# Nanobody design against polyribonucleotide nucleotidyltransferase

Target sequence: MKLKTESIMNIVKTHGKVVLKMDRASGFFQLTITRVKTGYAVGEHPGGRIRRMTESDAYAMIDEMSMFIEKWG

Starting nanobody, numbered sequentially: QVKLQESGGGLVQPGESLTLSCAVSVRGIRIKLMGWYRQAPGKQREMVASIGRSGFALYLDSVKGRFTVSRDNTKNTVKLQMNSLKPEDTAIYYCNAGSLDDDGKYYYWGQGTQVTVSS

Structure prediction before any mutation:
Amino acid sequence: MKLKTESIMNIVKTHGKVVLKMDRASGFFQLTITRVKTGYAVGEHPGGRIRRMTESDAYAMIDEMSMFIEKWG
Amino acid sequence: QVKLQESGGGLVQPGESLTLSCAVSVRGIRIKLMGWYRQAPGKQREMVASIGRSGFALYLDSVKGRFTVSRDNTKNTVKLQMNSLKPEDTAIYYCNAGSLDDDGKYYYWGQGTQVTVSS
Repeated sequence: MKLKTESIMNIVKTHGKVVLKMDRASGFFQLTITRVKTGYAVGEHPGGRIRRMTESDAYAMIDEMSMFIEKWG
Repeated sequence: QVKLQESGGGLVQPGESLTLSCAVSVRGIRIKLMGWYRQAPGKQREMVASIGRSGFALYLDSVKGRFTVSRDNTKNTVKLQMNSLKPEDTAIYYCNAGSLDDDGKYYYWGQGTQVTVSS
């Protein structure tokens, strides 16, 4: 839903960071989105992988992954 | 409305590779996620890989580095390249597509294709 994506992005723009609690069939994991100098950094927990992306890529990723997103803040 | 057709499963030896493919036929529905789940006898179904239109992909930890998911947004196909297969990868693999609209979340499933890795 576009409102969900906009709400999540507004948090990261306003507070610099948002944590997404994700549900996959075999358990939960988290994505952390942090505003950085040149865009956004997305960190995966567990796994530790960090990916850099533009604002438009972050919007797209959140929208595409929204089916897995259970909670955010 | 949404039809999913898997192909590419089979019997292989440990260390070998397989490519699963899924044709997703859609009309009037925006697919946000495509991917692959698997279910072994006596186990819960688990996400193996999911990929968005942008190419952002998520993987089950045990397959990272061995499996690669990809999608062709023009053909609406999703593929799973499975390298370095192990007996533990034996399962029925299901193609999955997901949409989100005003009415909620919708998941669409293929019929499954068997992958057997015999030791």

All structures and binding outcomes here come from computed predictions, not measurements.

## The CDR3 flank and the CDR2 loop

Problem: Binder Y107, in CDR3, rests against target M67. Does the binder bind better with Y107->W?

Solution: Yes, it is predicted to bind better, and this design becomes the reference. Tryptophan keeps target M67 and also reaches F68, so its larger ring probably covers more hydrophobic surface.

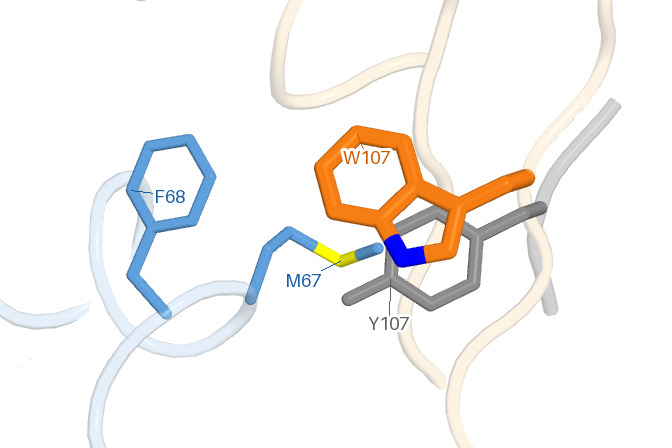
Y107->W beside target M67 and F68, with the old side chain gray, the new one orange and target residues blue. Only one of the repeated predictions is pictured each time, with dashes for its possible hydrogen bonds; the text goes by what most predictions agree on, which may be fewer bonds.

Problem: Binder F56 lies against target V42, R51, M53, M61 and M65, and A57 makes a backbone hydrogen bond to R51. Binder Y59 grazes target R24, while D102 has no steady contact. How does F56->L + A57->V + Y59->K + D102->L alter the interaction?

Solution: The predicted interaction is greatly diminished, and the reference stays. The binder cannot be placed reliably. Leucine may underfill the site of the F56 ring, though any of the mutations could contribute.

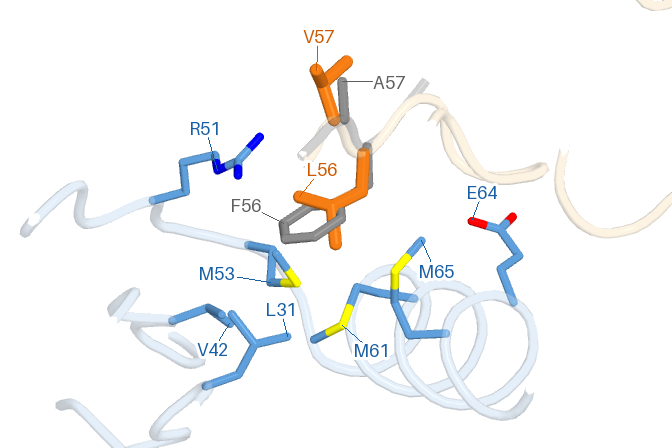
F56->L and A57->V laid onto the reference pose, near target R51, M53, M61 and M65.

Problem: Binder S54 hydrogen-bonds to target E64 through both backbone and side chain, while binder D101 has no lasting contact. Does S54->D + D101->L weaken or strengthen the association?

Solution: It weakens the predicted association sharply, leaving no dependable pose, and is dropped. Aspartate may be repelled by target E64 and D57, although its effect is not separated from that of D101->L.

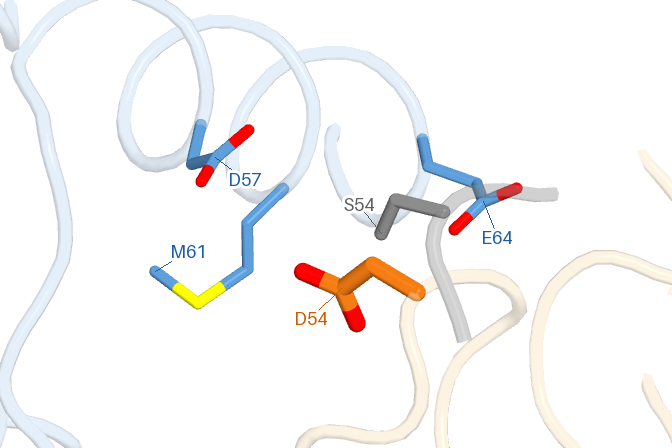
S54->D near target D57, M61 and E64.

Problem: What happens to binding if S54->Q alone replaces that serine beside target E64?

Solution: Predicted binding decreases, so serine stays. The pose is uncertain. Glutamine can also donate hydrogen bonds, which suggests that the short reach of serine matters here.

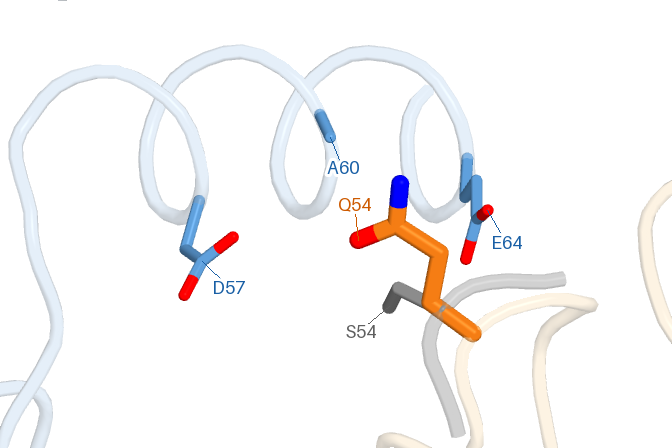
S54->Q near target D57, A60 and E64.

## Contacts across the CDRs

Problem: Binder A57 meets target R51 through a backbone hydrogen bond, and binder S99 brushes target M67. Does A57->T + S99->R retain less affinity than the reference?

Solution: No, it is predicted to hold more, and becomes the reference. Both positions keep much the same contacts, while binder K32 now lies against target D63. The contacts do not clearly explain the gain.

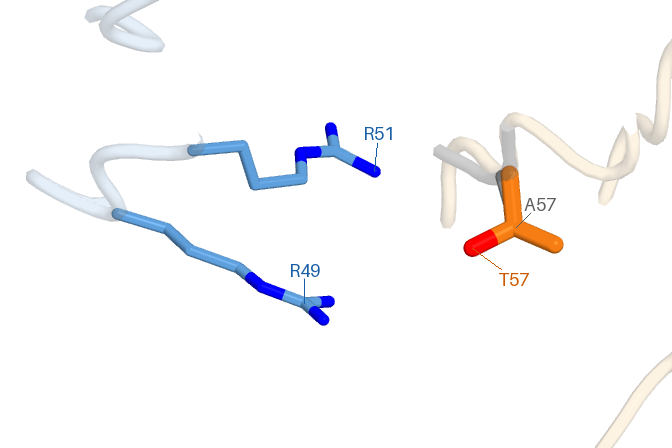
A57->T near target R49 and R51.

Problem: Binder L33 touches target M65, M67 and F68, and L58 touches F29, M65 and F68. Binder F56 sits among target R51, M53, M61 and M65, with T57 bonded to R51. Is binding better with L33->V + F56->R + T57->S + L58->I?

Solution: No, it is predicted to be far worse, with no trustworthy pose, and the reference stands. One suspect is arginine at 56, which would bring positive charge into a greasy site beside target R51.

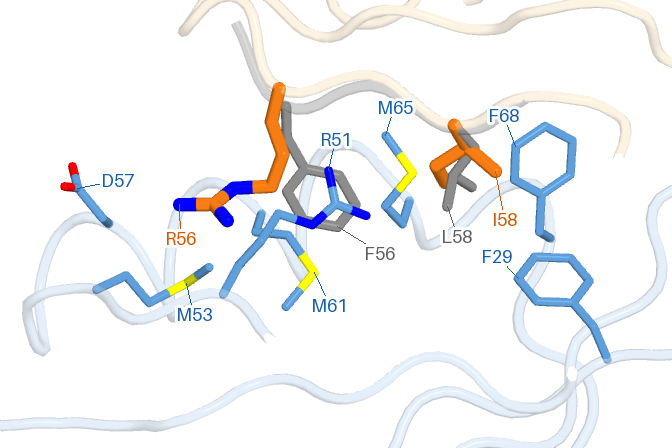
F56->R and L58->I laid onto the reference pose, near target F29, R51, M65 and F68.

Problem: Binder I31 has no steady contact, L33 touches target M65, M67 and F68, G52 skims E64 and M65, and L100 touches S66. How does I31->F + L33->V + G52->S + L100->Y alter the interaction?

Solution: The predicted interaction is enhanced, making this the reference. Binder Y100 spreads over target M1, S66 and M67, and S52 hydrogen-bonds to E64. Binder V33 keeps target M67 and F68, while F31 still makes no steady contact. Broader coverage by tyrosine may help, but the credit belongs to the group.

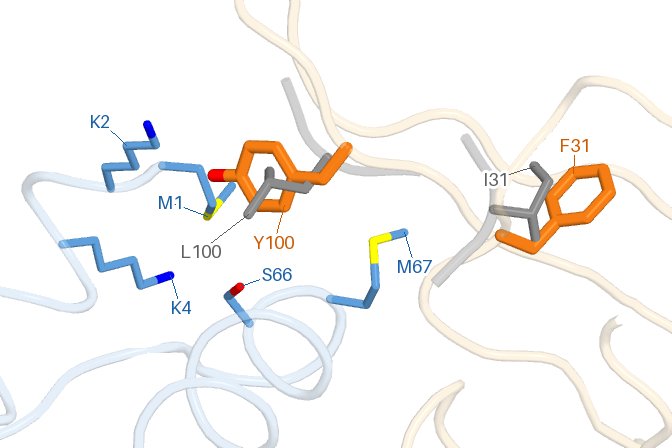
L100->Y and I31->F, with target M1, K4, S66 and M67.

Problem: Binder T57 now hydrogen-bonds to target R51 through side chain as well as backbone, and Y100 covers target M1, S66 and M67. Does T57->A + Y100->R weaken or strengthen the association?

Solution: Neither, as predicted binding is about the same, and the reference is kept. Alanine preserves the backbone bond, while arginine gives up the tyrosine's contacts and approaches the like-charged target K4. Binder K32 gains target M67, which may partly compensate.

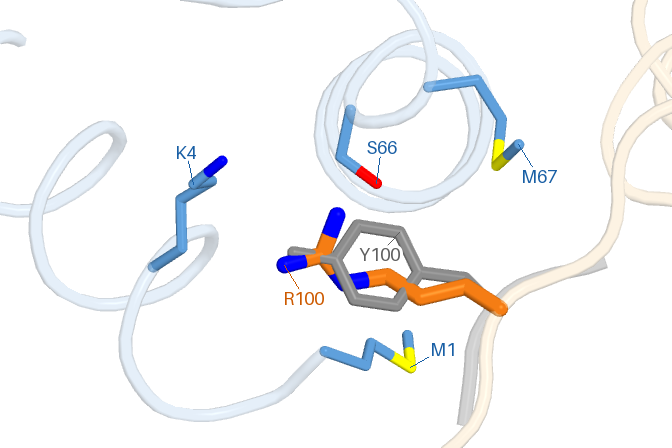
Y100->R near target M1, K4, S66 and M67.

## CDR2 and its surroundings

Problem: Binder S54 bonds to target E64, and Y59 makes a backbone hydrogen bond to target R24. What happens to binding with S54->R + Y59->N?

Solution: Predicted binding decreases, and neither mutation is kept. Arginine forms a salt bridge with target D57 and touches A60, but loses the side-chain bond to E64. Asparagine only grazes target R24 and R49. The salt bridge apparently cannot repay the lost hydrogen bonds.

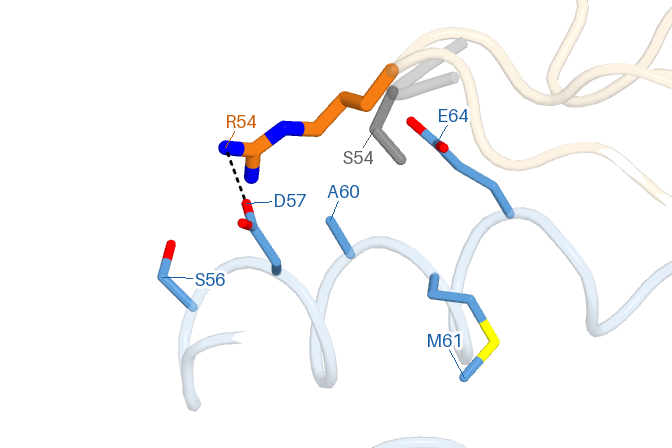
S54->R near target D57, A60 and E64.

Problem: Binder S54 holds target E64, and F56 nestles among L31, V42, R51, M53, M61 and M65. Binder Y100 covers target M1, S66 and M67, the last of which Y106 brushes. Does S54->L + F56->I + Y100->N + Y106->D retain less affinity?

Solution: Yes, far less is predicted, and the reference remains. No convincing pose emerges. Losing the serine hydroxyl and the aromatic rings together probably removes too much, though the causes cannot be separated.

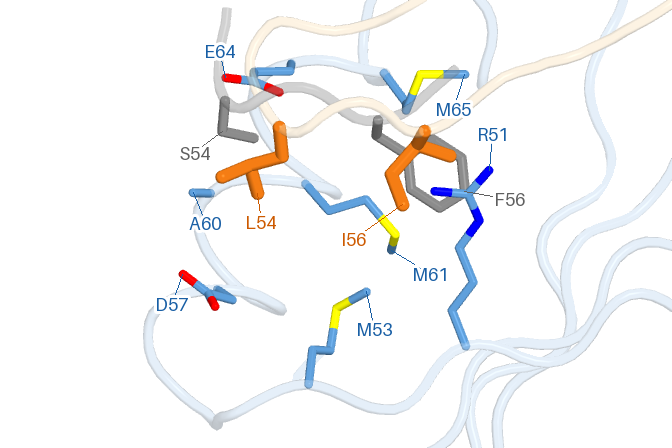
F56->I and S54->L near target R51, M53, M61 and E64.

Problem: Binder S50 sits against target F68, and binder G98 lightly touches target M67. Does the binder bind better with S50->F + G98->M?

Solution: No, predicted binding is far worse, and the design is set aside. Its placement is unresolved. Both mutations add bulk where small residues already meet the target, so crowding is plausible.

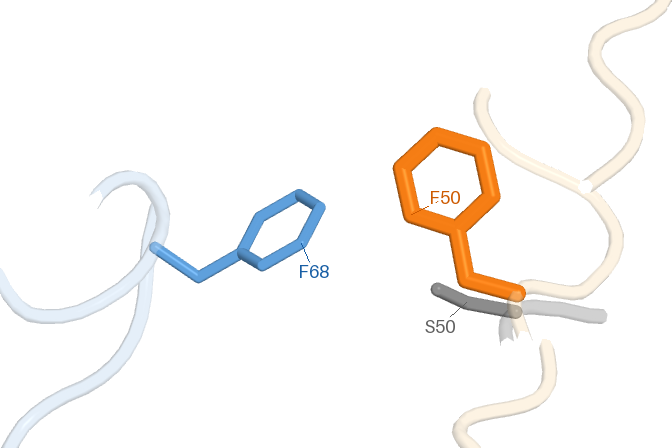
S50->F beside target F68.

Problem: Binder S52 touches and hydrogen-bonds to target E64, while binder T57 bonds to target R51. How does S52->G + T57->D alter the interaction?

Solution: The predicted interaction is enhanced, and this becomes the reference. Binder D57 keeps the backbone bond and forms salt bridges with target R49 and R51. Glycine gives up the bond to target E64, but binder V33 and R53 gain contact with that residue. Charge pairing is the likeliest benefit, although the mutations are not tested apart.

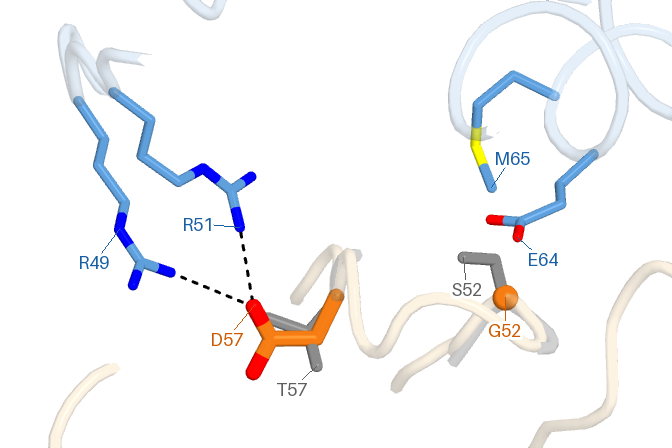
T57->D and S52->G near target R49, R51, E64 and M65.

## Along the target helix at D63 to F68

Problem: Binder K32 forms a salt bridge with target D63, and binder D57 does so with R49 and R51. Binder V33 and W107 both touch target M67 and F68. Does K32->S + V33->L + D57->A + W107->E weaken or strengthen the association?

Solution: It greatly weakens the predicted association and is discarded, with no reliable pose. Leucine at 33 and alanine at 57 were tolerated earlier. Losing the salt bridges together, or putting glutamate against a hydrophobic patch, may be the cause.

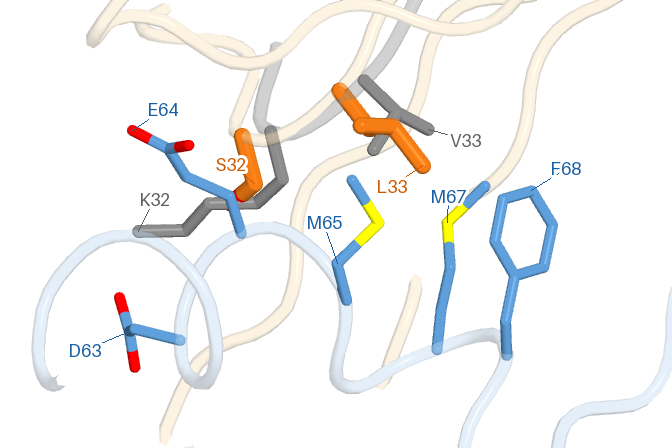
V33->L and K32->S near target D63, E64, M67 and F68.

Problem: Binder F31 has no steady contact, R99 skims target M67, and W107 touches M67 and F68. Binder Y100 covers target M1, S66 and M67 and now hydrogen-bonds to D63. What happens to binding with F31->I + R99->T + Y100->Q + W107->F?

Solution: Predicted binding decreases, so the reference holds. Glutamine makes only a hydrogen bond to target S66, while phenylalanine at 107 still meets M67 and F68. Binder V33 loses target E64, and K105 loses its bond to S66. Reduced coverage of the helix may explain the decline.

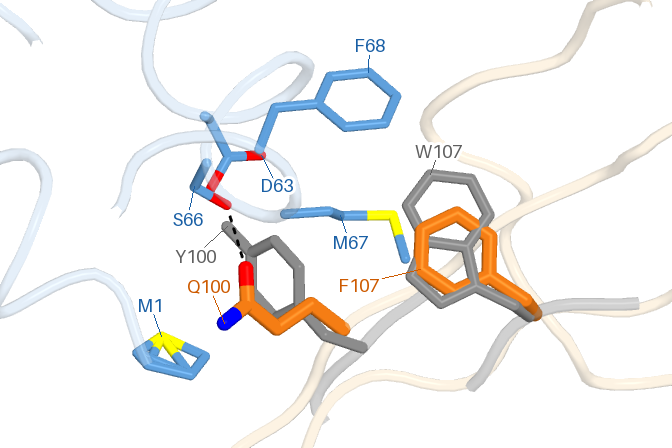
Y100->Q and W107->F near target M1, D63, S66, M67 and F68.

Problem: Binder S54 bonds to target E64, and binder D101 just reaches target M1. Does S54->A + D101->Y retain less affinity than the reference?

Solution: Yes, it is predicted to retain less, and is not adopted. Alanine keeps only the backbone bond to target E64, and Y101 finds no steady partner. Binder Y100 also shifts its hydrogen bonds from target D63 to S66. The missing hydroxyl is a likely cost, consistent with the other replacements of S54.

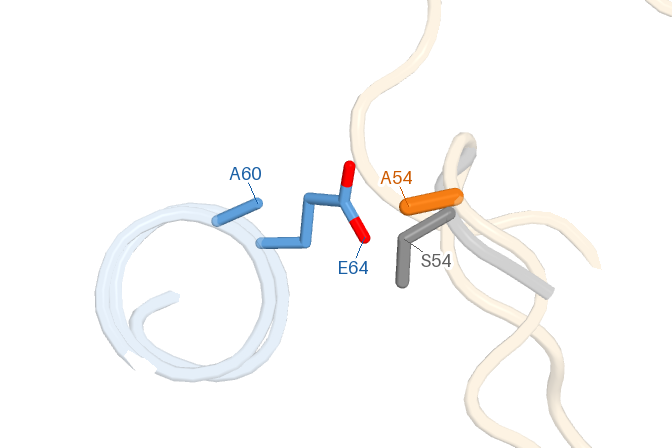
S54->A near target A60 and E64.

## The CDR2 turn and the CDR3 edge

Problem: Binder G52 skims target E64 and M65, and F56 occupies the site lined by L31, V42, R51, M53, M61 and M65. Is binding better with G52->P + F56->R?

Solution: No, it is predicted to be far worse, and the reference is unchanged. The complex cannot be modelled with confidence. Proline may distort the loop, and arginine is a poor chemical match for this largely hydrophobic site.

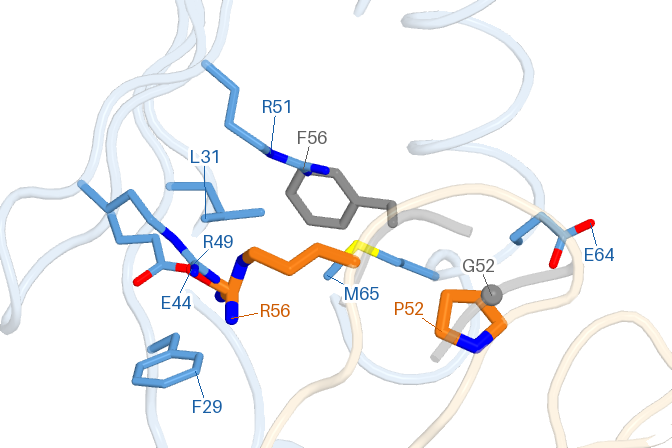
F56->R and G52->P near target F29, R51, E64 and M65.

Problem: How does G52->F alone, replacing that light contact with target E64 and M65, alter the interaction?

Solution: The predicted interaction is greatly diminished, so glycine stays. The ring meets target E64, M65 and F68, but the pose shifts. Binder K32 loses its salt bridge to target D63, and V33 loses E64 and M67. There seems to be room here for glycine or serine, while a ring displaces the binder.

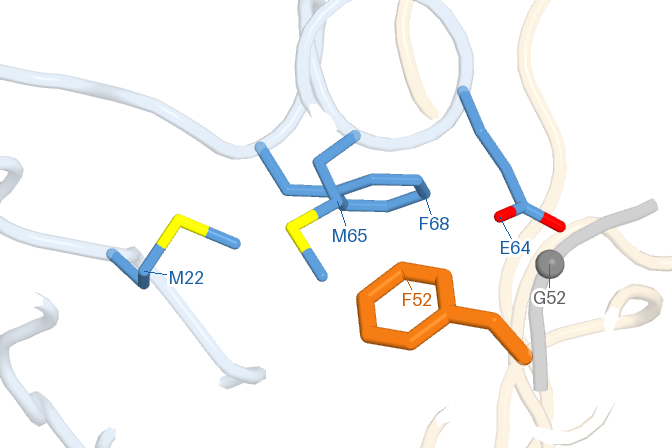
G52->F near target M22, E64, M65 and F68.

Problem: Binder F56 fills its site around target M53, M61 and M65. Binder K105 hydrogen-bonds to the backbone of target S66 and M67, close to the like-charged K4. Does F56->L + K105->L weaken or strengthen the association?

Solution: It strongly weakens the predicted association and is dropped. No credible pose is found. Any relief of repulsion is apparently outweighed by losing the ring, the lysine's hydrogen bonds, or both.

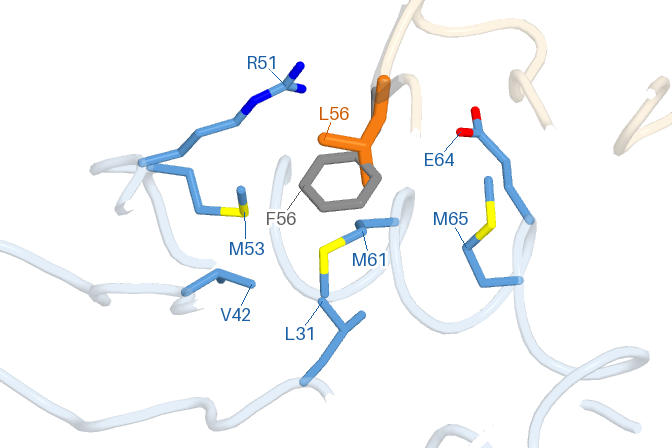
F56->L near target L31, V42, M53, M61 and M65.

## What this target wants from a binder

The best design carries I31->F + L33->V + A57->D + S99->R + L100->Y + Y107->W. It is predicted to bind far better than the start, with a confidently modelled interface.

Final sequence: QVKLQESGGGLVQPGESLTLSCAVSVRGIRFKVMGWYRQAPGKQREMVASIGRSGFDLYLDSVKGRFTVSRDNTKNTVKLQMNSLKPEDTAIYYCNAGRYDDDGKYWYWGQGTQVTVSS

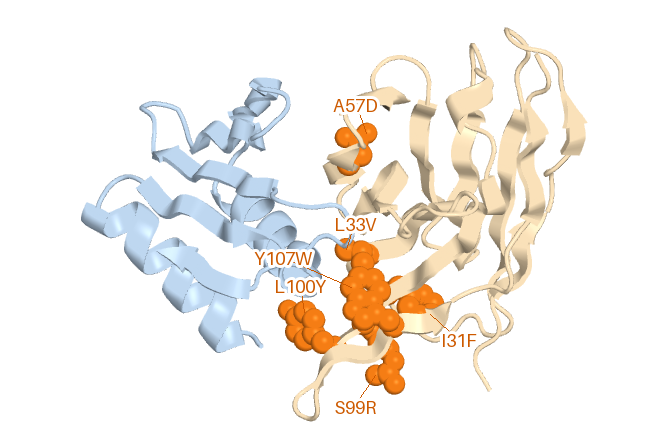
The final complex, with the target pale blue, the binder pale orange and side chains that differ from the start as orange spheres.

The predictions favor hydrophobic cover for target M65, M67 and F68, supplied by binder V33, L58 and W107. They also favor phenylalanine at binder 56, among target L31, V42, M53, M61 and M65. Every design replacing it fares far worse, though always with other mutations present. Tyrosine suits binder 100, spanning target M1, D63, S66 and M67, but a design with arginine there fares about as well.

Around these contacts, the predictions favor matched polar groups: binder S54 bonding to target E64, binder D57 facing target R49 and R51, and binder K32 paired with target D63. The best design also retains the salt bridge from binder K64 to target E44 and the hydrogen bonds from binder K105 to the target backbone.

They disfavor replacing binder S54, adding bulk at 52 and probably at 50 or 98, and putting charge at 56 or 107. A new contact appears to help only when the existing pose can accommodate it.